The target is the TAFH domain of mouse transcription initiation factor TFIID subunit 4B: ENVKKCKNFLSMLIKLACSGSQSPEMGQNVKRLVEQLLDAEIEAEEFTRKLYIELKSAPQPHLVPFLKKSVVALRQLLPNSQSFIENCVKEVSGDVVI

The starting design is an 85-residue minibinder: SDEARTERLIFKLLLKVFNHLIAKEVGDEREARKPDREIRAILREAKRLIIKTGSNFALRFLYELAEAFDNKDVRRVADEIRRAN

Structure prediction before any mutation:
Amino acid sequence: ENVKKCKNFLSMLIKLACSGSQSPEMGQNVKRLVEQLLDAEIEAEEFTRKLYIELKSAPQPHLVPFLKKSVVALRQLLPNSQSFIENCVKEVSGDVVI
Amino acid sequence: SDEARTERLIFKLLLKVFNHLIAKEVGDEREARKPDREIRAILREAKRLIIKTGSNFALRFLYELAEAFDNKDVRRVADEIRRAN
């Protein structure tokens, strides 16, 4: 349940980042942050701090506690971060019937 | 550009909608109430820009966001944009 919410959140971040023809540099940076989080190169605190800077967004108080728990579970379910990101990119470029 | 502003607003919306969902689930009533006003403000400006730019991607993203996080305000505004087109 929480793993699904985590997956949906990160997926939507990637989809939005990949569609960003107006801000390619921001999109690449967001994508890299998600990769690093899924590969356990960074944890929730550093991920969100860098994300807020990249997006020029105010901190959101519940993201870190939620991600700290749910990302661990998500990493165990995913075969690798590249596969997750590739699937998100495919969904952006696929045909949409409505 | 309007397109760049739209993209930034939608990123902010995603963060706030997700935080609002979690705040409700953990029983943080103060935080759960606060994001409703902020989410609605962002939605008003996003609606204006999406109608102006005609962005089909942004509209589809709002529907996905509403469905993924069961947010009624996002769904309502997405419907309003669809009807304005």

The site is largely helical, with a hydrophobic middle that includes target Phe9, Met12, Leu13, Leu16, Leu55 and Phe66. Around it lie the target's Lys5, Lys15 and His62, and loops near its Gly20 and Gln60. The binder lays its first helix along this surface, while its third helix covers target Met12 and Leu16.

All structures and binding effects here come from a computer model of the interface, not from measurement. Each candidate is made from, and compared with, the best design so far, called the template.

Candidate 1, p.Glu3Asn/p.Phe57Asn/p.Phe69Trp, is predicted to be tolerated but no better, so the template stays. In the binder's third helix, Asn57 gives up phenylalanine's contact with target Leu16, while Trp69 still covers target Phe9 and Met12. Binder Asn3 meets target Gln22 as the glutamate does. The ring at position 57 seems dispensable in this combination.

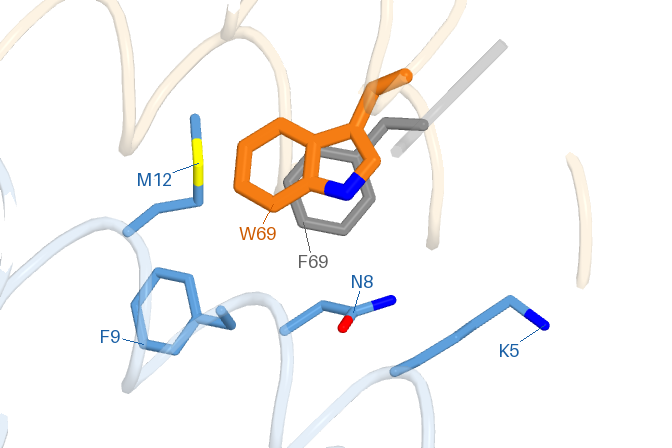
Close-up of p.Phe69Trp, with the old side chain in gray, the new one in orange, and target Lys5, Asn8, Phe9 and Met12 in blue. Each close-up shows one of several predicted models, with close polar atoms joined by dashes; the text goes by what most predictions agree on, which may be fewer bonds.

Candidate 2, p.Arg8Trp/p.Asp28Ile/p.Phe57His, ranks level with the template and is set aside. Binder Trp8 removes a positive charge near target Lys56, and binder His57 hydrogen-bonds to target Ser19. Meanwhile, Ile28 in the binder's loop loses aspartate's hydrogen bond to target His62. These changes may cancel, or each may matter little.

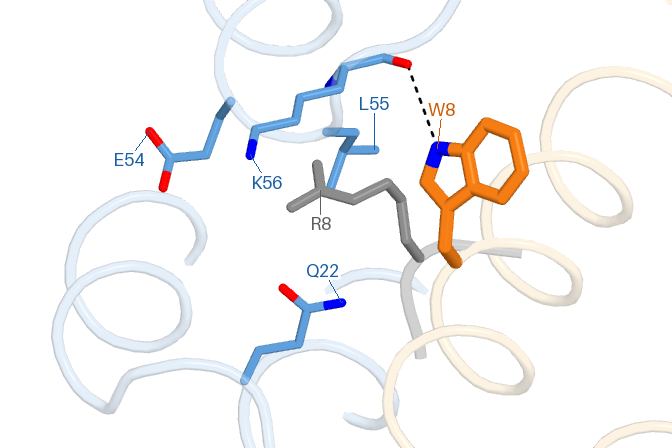
The replacement p.Arg8Trp beside target Glu54, Leu55 and Lys56.

Candidate 3, p.Phe11Ile/p.Lys16Tyr/p.Ala68Tyr, underperforms in silico. Phe11, on the binder's first helix, sits in a pocket formed by target Leu13, Leu16, Ala17, Met26 and Leu55, and the smaller isoleucine no longer reaches Leu13. The new tyrosines add contacts with target Gln60, Asn8 and Met12, which may not make up for a less completely filled pocket.

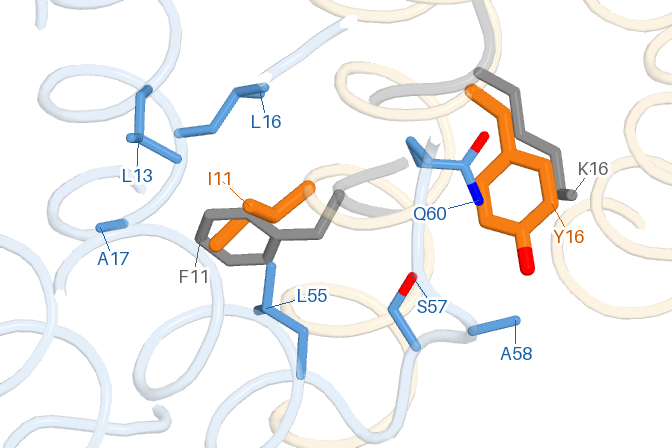
A view of p.Phe11Ile/p.Lys16Tyr with target Leu13, Leu16, Leu55 and Gln60.

Candidate 4, p.Ala4His/p.Lys12Ser/p.Ile22His, is predicted to bind worse. Both new histidines form hydrogen bonds, His4 to the backbone of target Ser21 and His22 to target His62, while binder Ser12 loses only a glancing contact. Elsewhere, binder Arg8 lets go of the backbone of target Leu55. The contacts offer no clear explanation for the decline.

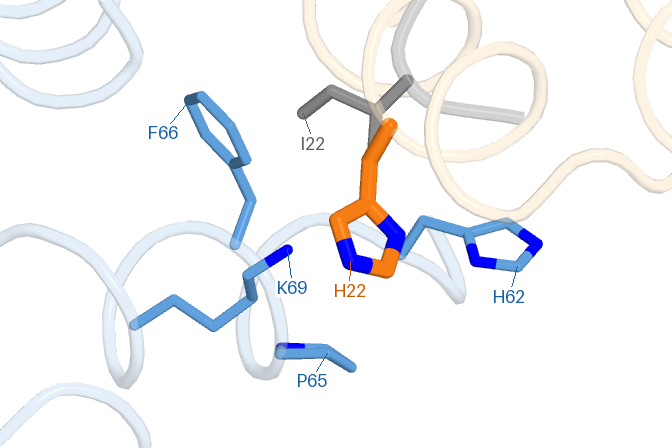
The replacement p.Ile22His among target His62, Pro65, Phe66 and Lys69.

Candidate 5, p.Phe11Leu/p.Leu14Trp/p.Asp28Gln, is predicted to be severely damaging. Like isoleucine, binder Leu11 falls short of target Leu13, and binder Gln28 loses hold of target His62. Binder Trp14 keeps leucine's contacts with target Phe9, Met12 and Leu13 and adds Leu16, but its bulk may crowd the middle of the interface. The three effects cannot be separated.

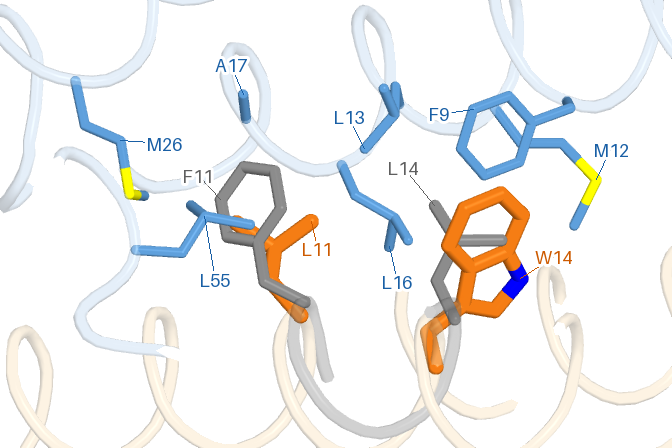
Close-up of p.Phe11Leu/p.Leu14Trp with target Phe9, Met12, Leu13 and Leu16.

For candidate 6, p.Asn19Ser/p.Glu31Phe/p.Glu64Trp, the predicted effect is negative. The binder's shorter Ser19 moves its hydrogen bond from the backbone of target His62 to that of Pro61, and binder Phe31 also loses touch with His62. On the third helix, Trp64 cannot keep glutamate's salt bridge to target Lys15. Losses at either edge of the site could be responsible.

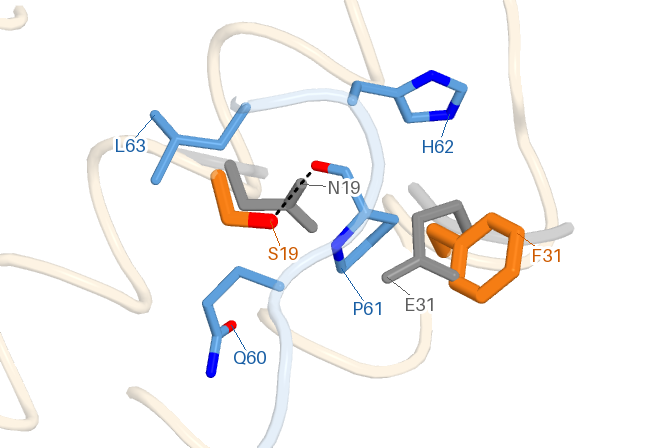
The replacements p.Asn19Ser/p.Glu31Phe beside target Gln60, Pro61, His62 and Leu63.

Candidate 7, p.Glu7Arg, outperforms the template in silico and takes its place. Near the start of the binder's first helix, Glu7 lies against target Gly20 and Met26. Arginine instead rests against target Leu16 and Gly20 and hydrogen-bonds to the backbone of target Ala17. This lone replacement earns the credit, probably because its long stem suits the hydrophobic surface while its tip can donate a hydrogen bond to a carbonyl near the end of a target helix.

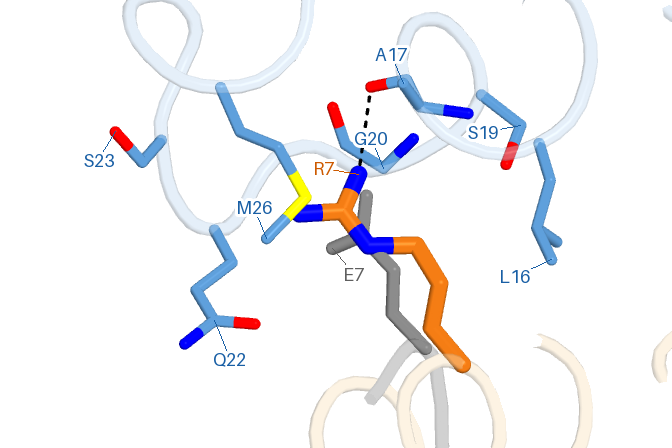
Close-up of p.Glu7Arg with target Leu16, Ala17, Gly20 and Met26.

Candidate 8, p.Arg7Tyr/p.Phe18Trp/p.Phe61Leu, ranks far worse. Binder Tyr7 forfeits the hydrogen bond to target Ala17. Further along that helix, Trp18 trades contact with target Leu63 for Cys6, and on the third helix Leu61 leaves target Met12. Losing the arginine probably contributes, and tryptophan may be too large for position 18.

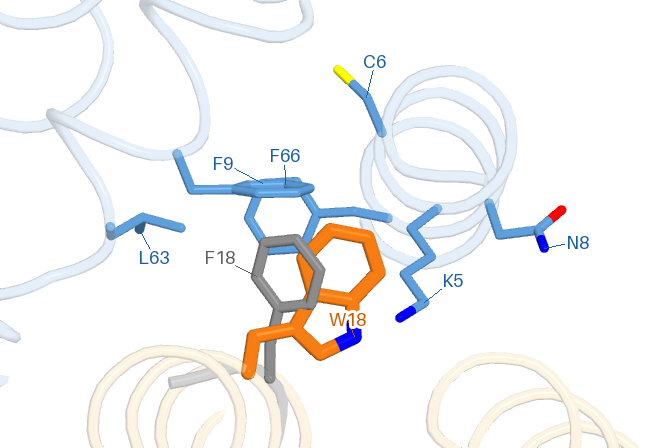
The replacement p.Phe18Trp among target Lys5, Cys6, Phe9, Leu63 and Phe66.

With candidate 9, p.Ile10Phe/p.Asn19Gln/p.Val26Asn, the predicted effect is neutral, and the template stands. Binder Phe10 stays on target Leu16 and also reaches Val97, while binder Asn26 remains peripheral. Binder Gln19 retains target Gln60 but loses Pro61 and the hydrogen bond to the His62 backbone, suggesting that this bond is not essential.

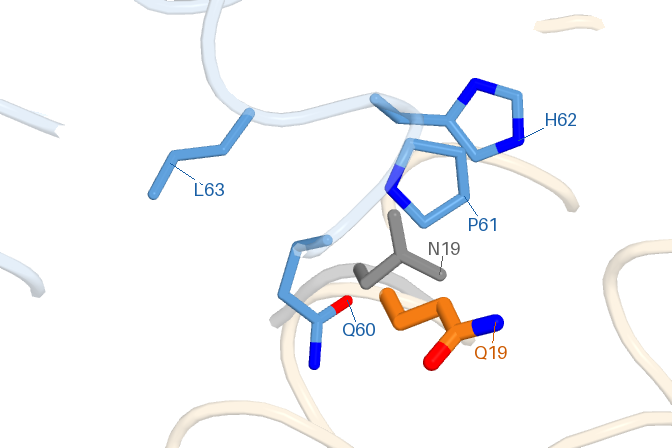
A view of p.Asn19Gln with target Gln60, Pro61, His62 and Leu63.

Candidate 10, p.Phe11Tyr, is predicted to bind worse. The ring stays in its pocket, reaches target Val30 and hydrogen-bonds to the backbone of target Ala17, but binder Arg7 loses its own bond to that residue. Since the only addition is a hydroxyl, a likely reading is that this polar group is costly to bury, competes with the arginine, or both.

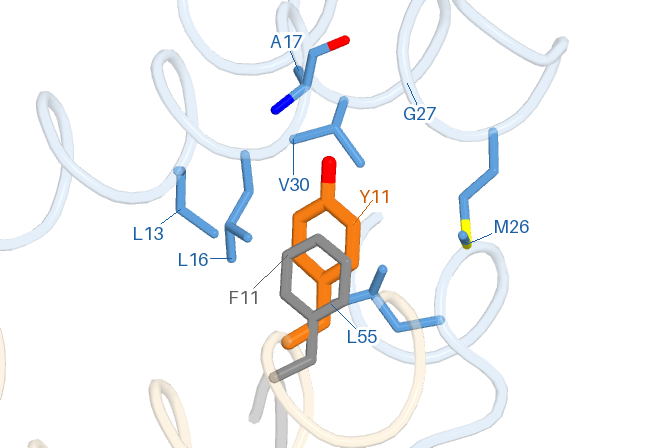
Close-up of p.Phe11Tyr with target Leu13, Ala17, Met26, Val30 and Leu55.

Candidate 11, p.Ile10Leu/p.Phe18Val/p.Leu21Asp, is predicted to be advantageous and becomes the template. Binder Asp21 turns a nonpolar contact with target Lys5 into a salt bridge, although binder Glu25 loses its bridge to the same lysine. The smaller binder Val18 keeps target Phe9 and Phe66 while releasing Lys5 and Leu63, and binder Leu10 still meets target Leu16. An acid beside the lysine plausibly helps, but no replacement is tested alone.

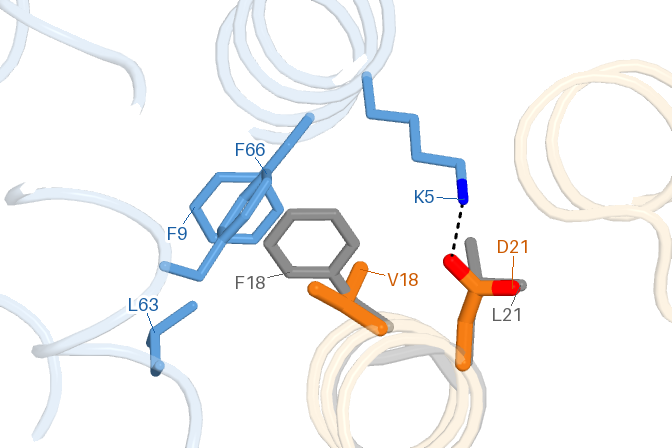
The replacements p.Phe18Val/p.Leu21Asp beside target Lys5, Phe9, Leu63 and Phe66.

Candidate 12, p.Glu3Tyr/p.Lys16Arg/p.Ile22Ala, ranks about the same and is not kept. Binder Tyr3 drops the hydrogen bonds to target Ser21, and binder Arg16 stays on the fringe. Binder Ala22 only grazes target His62 and Phe66, where isoleucine sits snugly, so that packing apparently contributes little or is offset elsewhere.

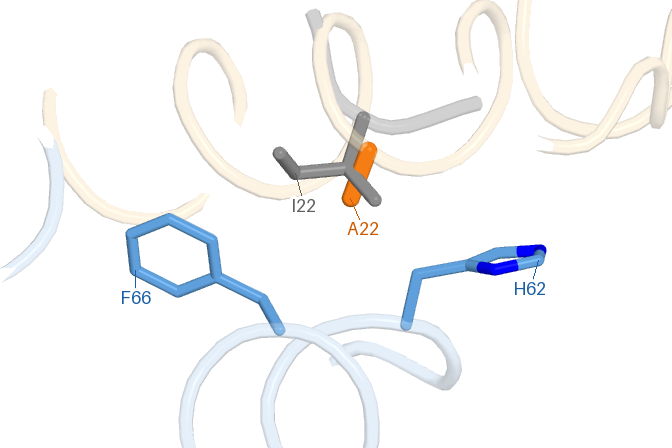
Close-up of p.Ile22Ala with target His62 and Phe66.

Candidate 13, p.Arg7Asn/p.Phe11Trp/p.Glu64Lys, underperforms in silico. Binder Asn7 exchanges arginine's packing for hydrogen bonds around target Ser19 and Ser21, and binder Trp11 keeps the pocket contacts while adding target Val30. Binder Lys64, however, replaces the salt bridge to target Lys15 with a like charge. Repulsion is a plausible cause, though the missing arginine or larger ring could also matter.

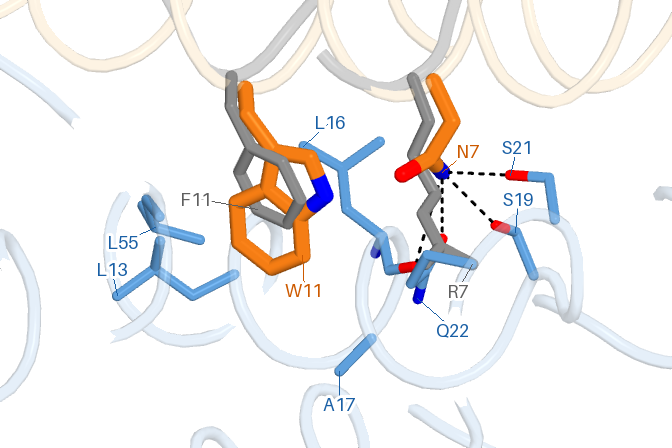
A view of p.Arg7Asn/p.Phe11Trp with target Leu13, Leu16, Ser19, Ser21 and Leu55.

Candidate 14, p.Lys16Arg/p.Ile22Ala/p.Asn56Arg, is predicted to be tolerated, without displacing the template. Binder Ala22 keeps contact with target His62 but not Phe66. Of the new arginines, Arg16 merely brushes the target loop around Gln60, and Arg56 finds no lasting partner. Again, position 22 seems able to manage with a small side chain.

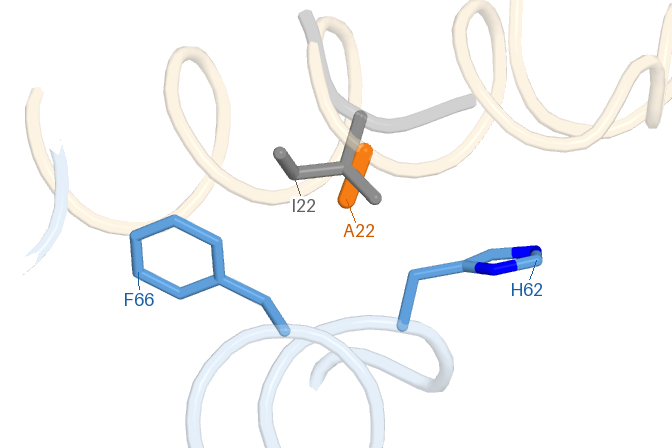
The replacement p.Ile22Ala next to target His62 and Phe66.

Candidate 15, p.Arg7Tyr/p.Leu15Pro/p.Phe57Asn, ranks worse. Binder Pro15 loses leucine's contacts with target Phe9 and Tyr52, and proline may also distort the first helix. Binder Tyr7 trades target Gly20 for Ser19, and binder Asn57 disengages. Because Asn57 is tolerated in candidate 1, suspicion falls mainly on the other two replacements.

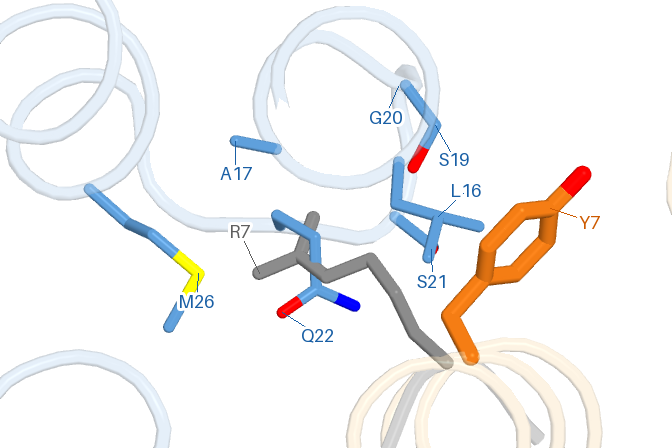
Close-up of p.Arg7Tyr with target Leu16, Ala17, Ser19 and Gly20.

For candidate 16, p.Glu3Tyr/p.Arg8Gln/p.Pro35Val, the predicted effect is slightly positive, and all three replacements enter the template. Where binder Arg8 only skims target Lys56, the neutral Gln8 hydrogen-bonds to the backbone of target Leu55. Binder Arg7 also regains its bond to target Ala17. These bonds may explain the small gain, since binder Tyr3 loses target Ser21, although Val35, scarcely in contact, might steady the binder's second helix by replacing a proline.

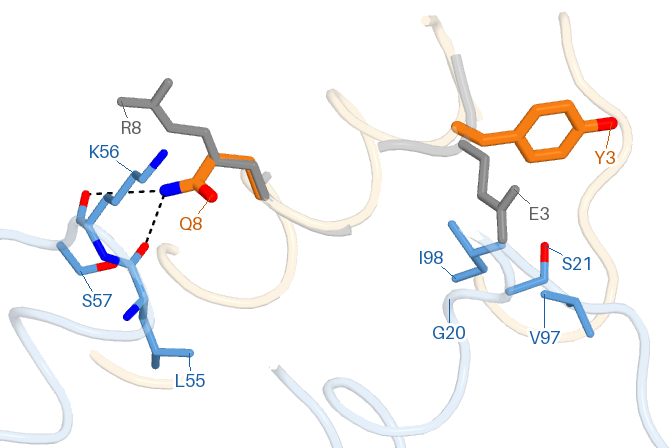
The replacements p.Glu3Tyr/p.Arg8Gln with target Gly20, Ser21, Leu55 and Lys56.

Candidate 17, p.Gln8Ser/p.Ile22Gln/p.Ser55Ile, performs on a par with the template in silico and is not adopted. Binder Ser8 loses the bond to target Leu55, while binder Gln22 stays against target His62 and Phe66 and adds hydrogen bonds to Asn2 and Lys69. Binder Ile55 hardly reaches the target. The polar gains and losses may balance.

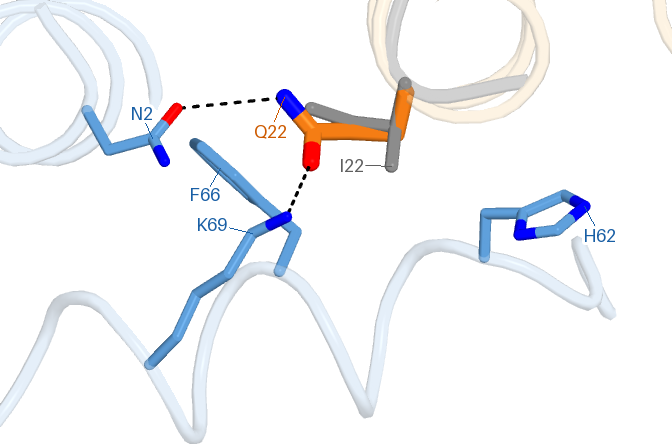
A view of p.Ile22Gln with target Asn2, His62, Phe66 and Lys69.

The best design overall is candidate 16: SDYARTRQLLFKLLLKVVNHDIAKEVGDEREARKVDREIRAILREAKRLIIKTGSNFALRFLYELAEAFDNKDVRRVADEIRRAN

It carries p.Glu3Tyr/p.Glu7Arg/p.Arg8Gln/p.Ile10Leu/p.Phe18Val/p.Leu21Asp/p.Pro35Val, ranks far better than the start, and has a confidently predicted interface.

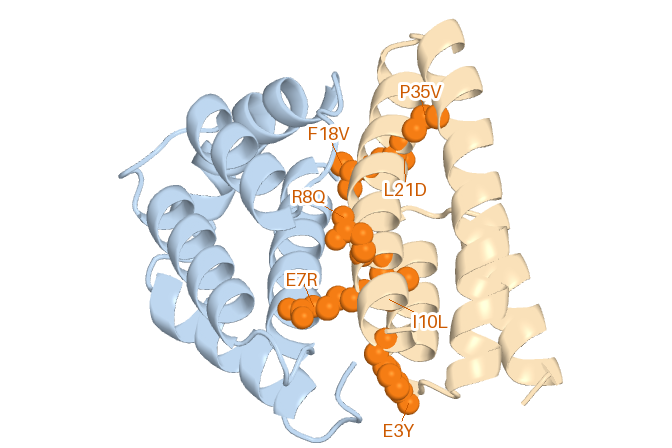
The whole final complex, with the target in pale blue, the binder in pale orange, and side chains that differ from the start as orange spheres.

Against this target, the predictions favor a helix with a closely fitted hydrophobic face. Binder Phe11 fills the pocket around target Leu13, Met26 and Leu55, supported by leucines at binder positions 10, 14 and 15 and a compact Val18. On the binder's third helix, Phe61, Leu65 and Phe69 cover target Met12. At the rim, the clearest preference is arginine at binder position 7, bonding to the target backbone at Leu16 and Ala17. Acids at binder positions 21 and 64, facing target Lys5 and Lys15, also appear favorable, though that evidence comes from combined replacements. Binder positions 3, 8, 22 and 57 accept several kinds of side chain.

The predictions argue against tyrosine at binder position 11 and, less directly, against smaller or larger residues there, tryptophan at 14 or 18, proline at 15 and a positive charge at 64. Extra hydrogen bonds alone do not reliably improve the ranking, so the predictions favor adding them only where the hydrophobic fit and matching charges are preserved.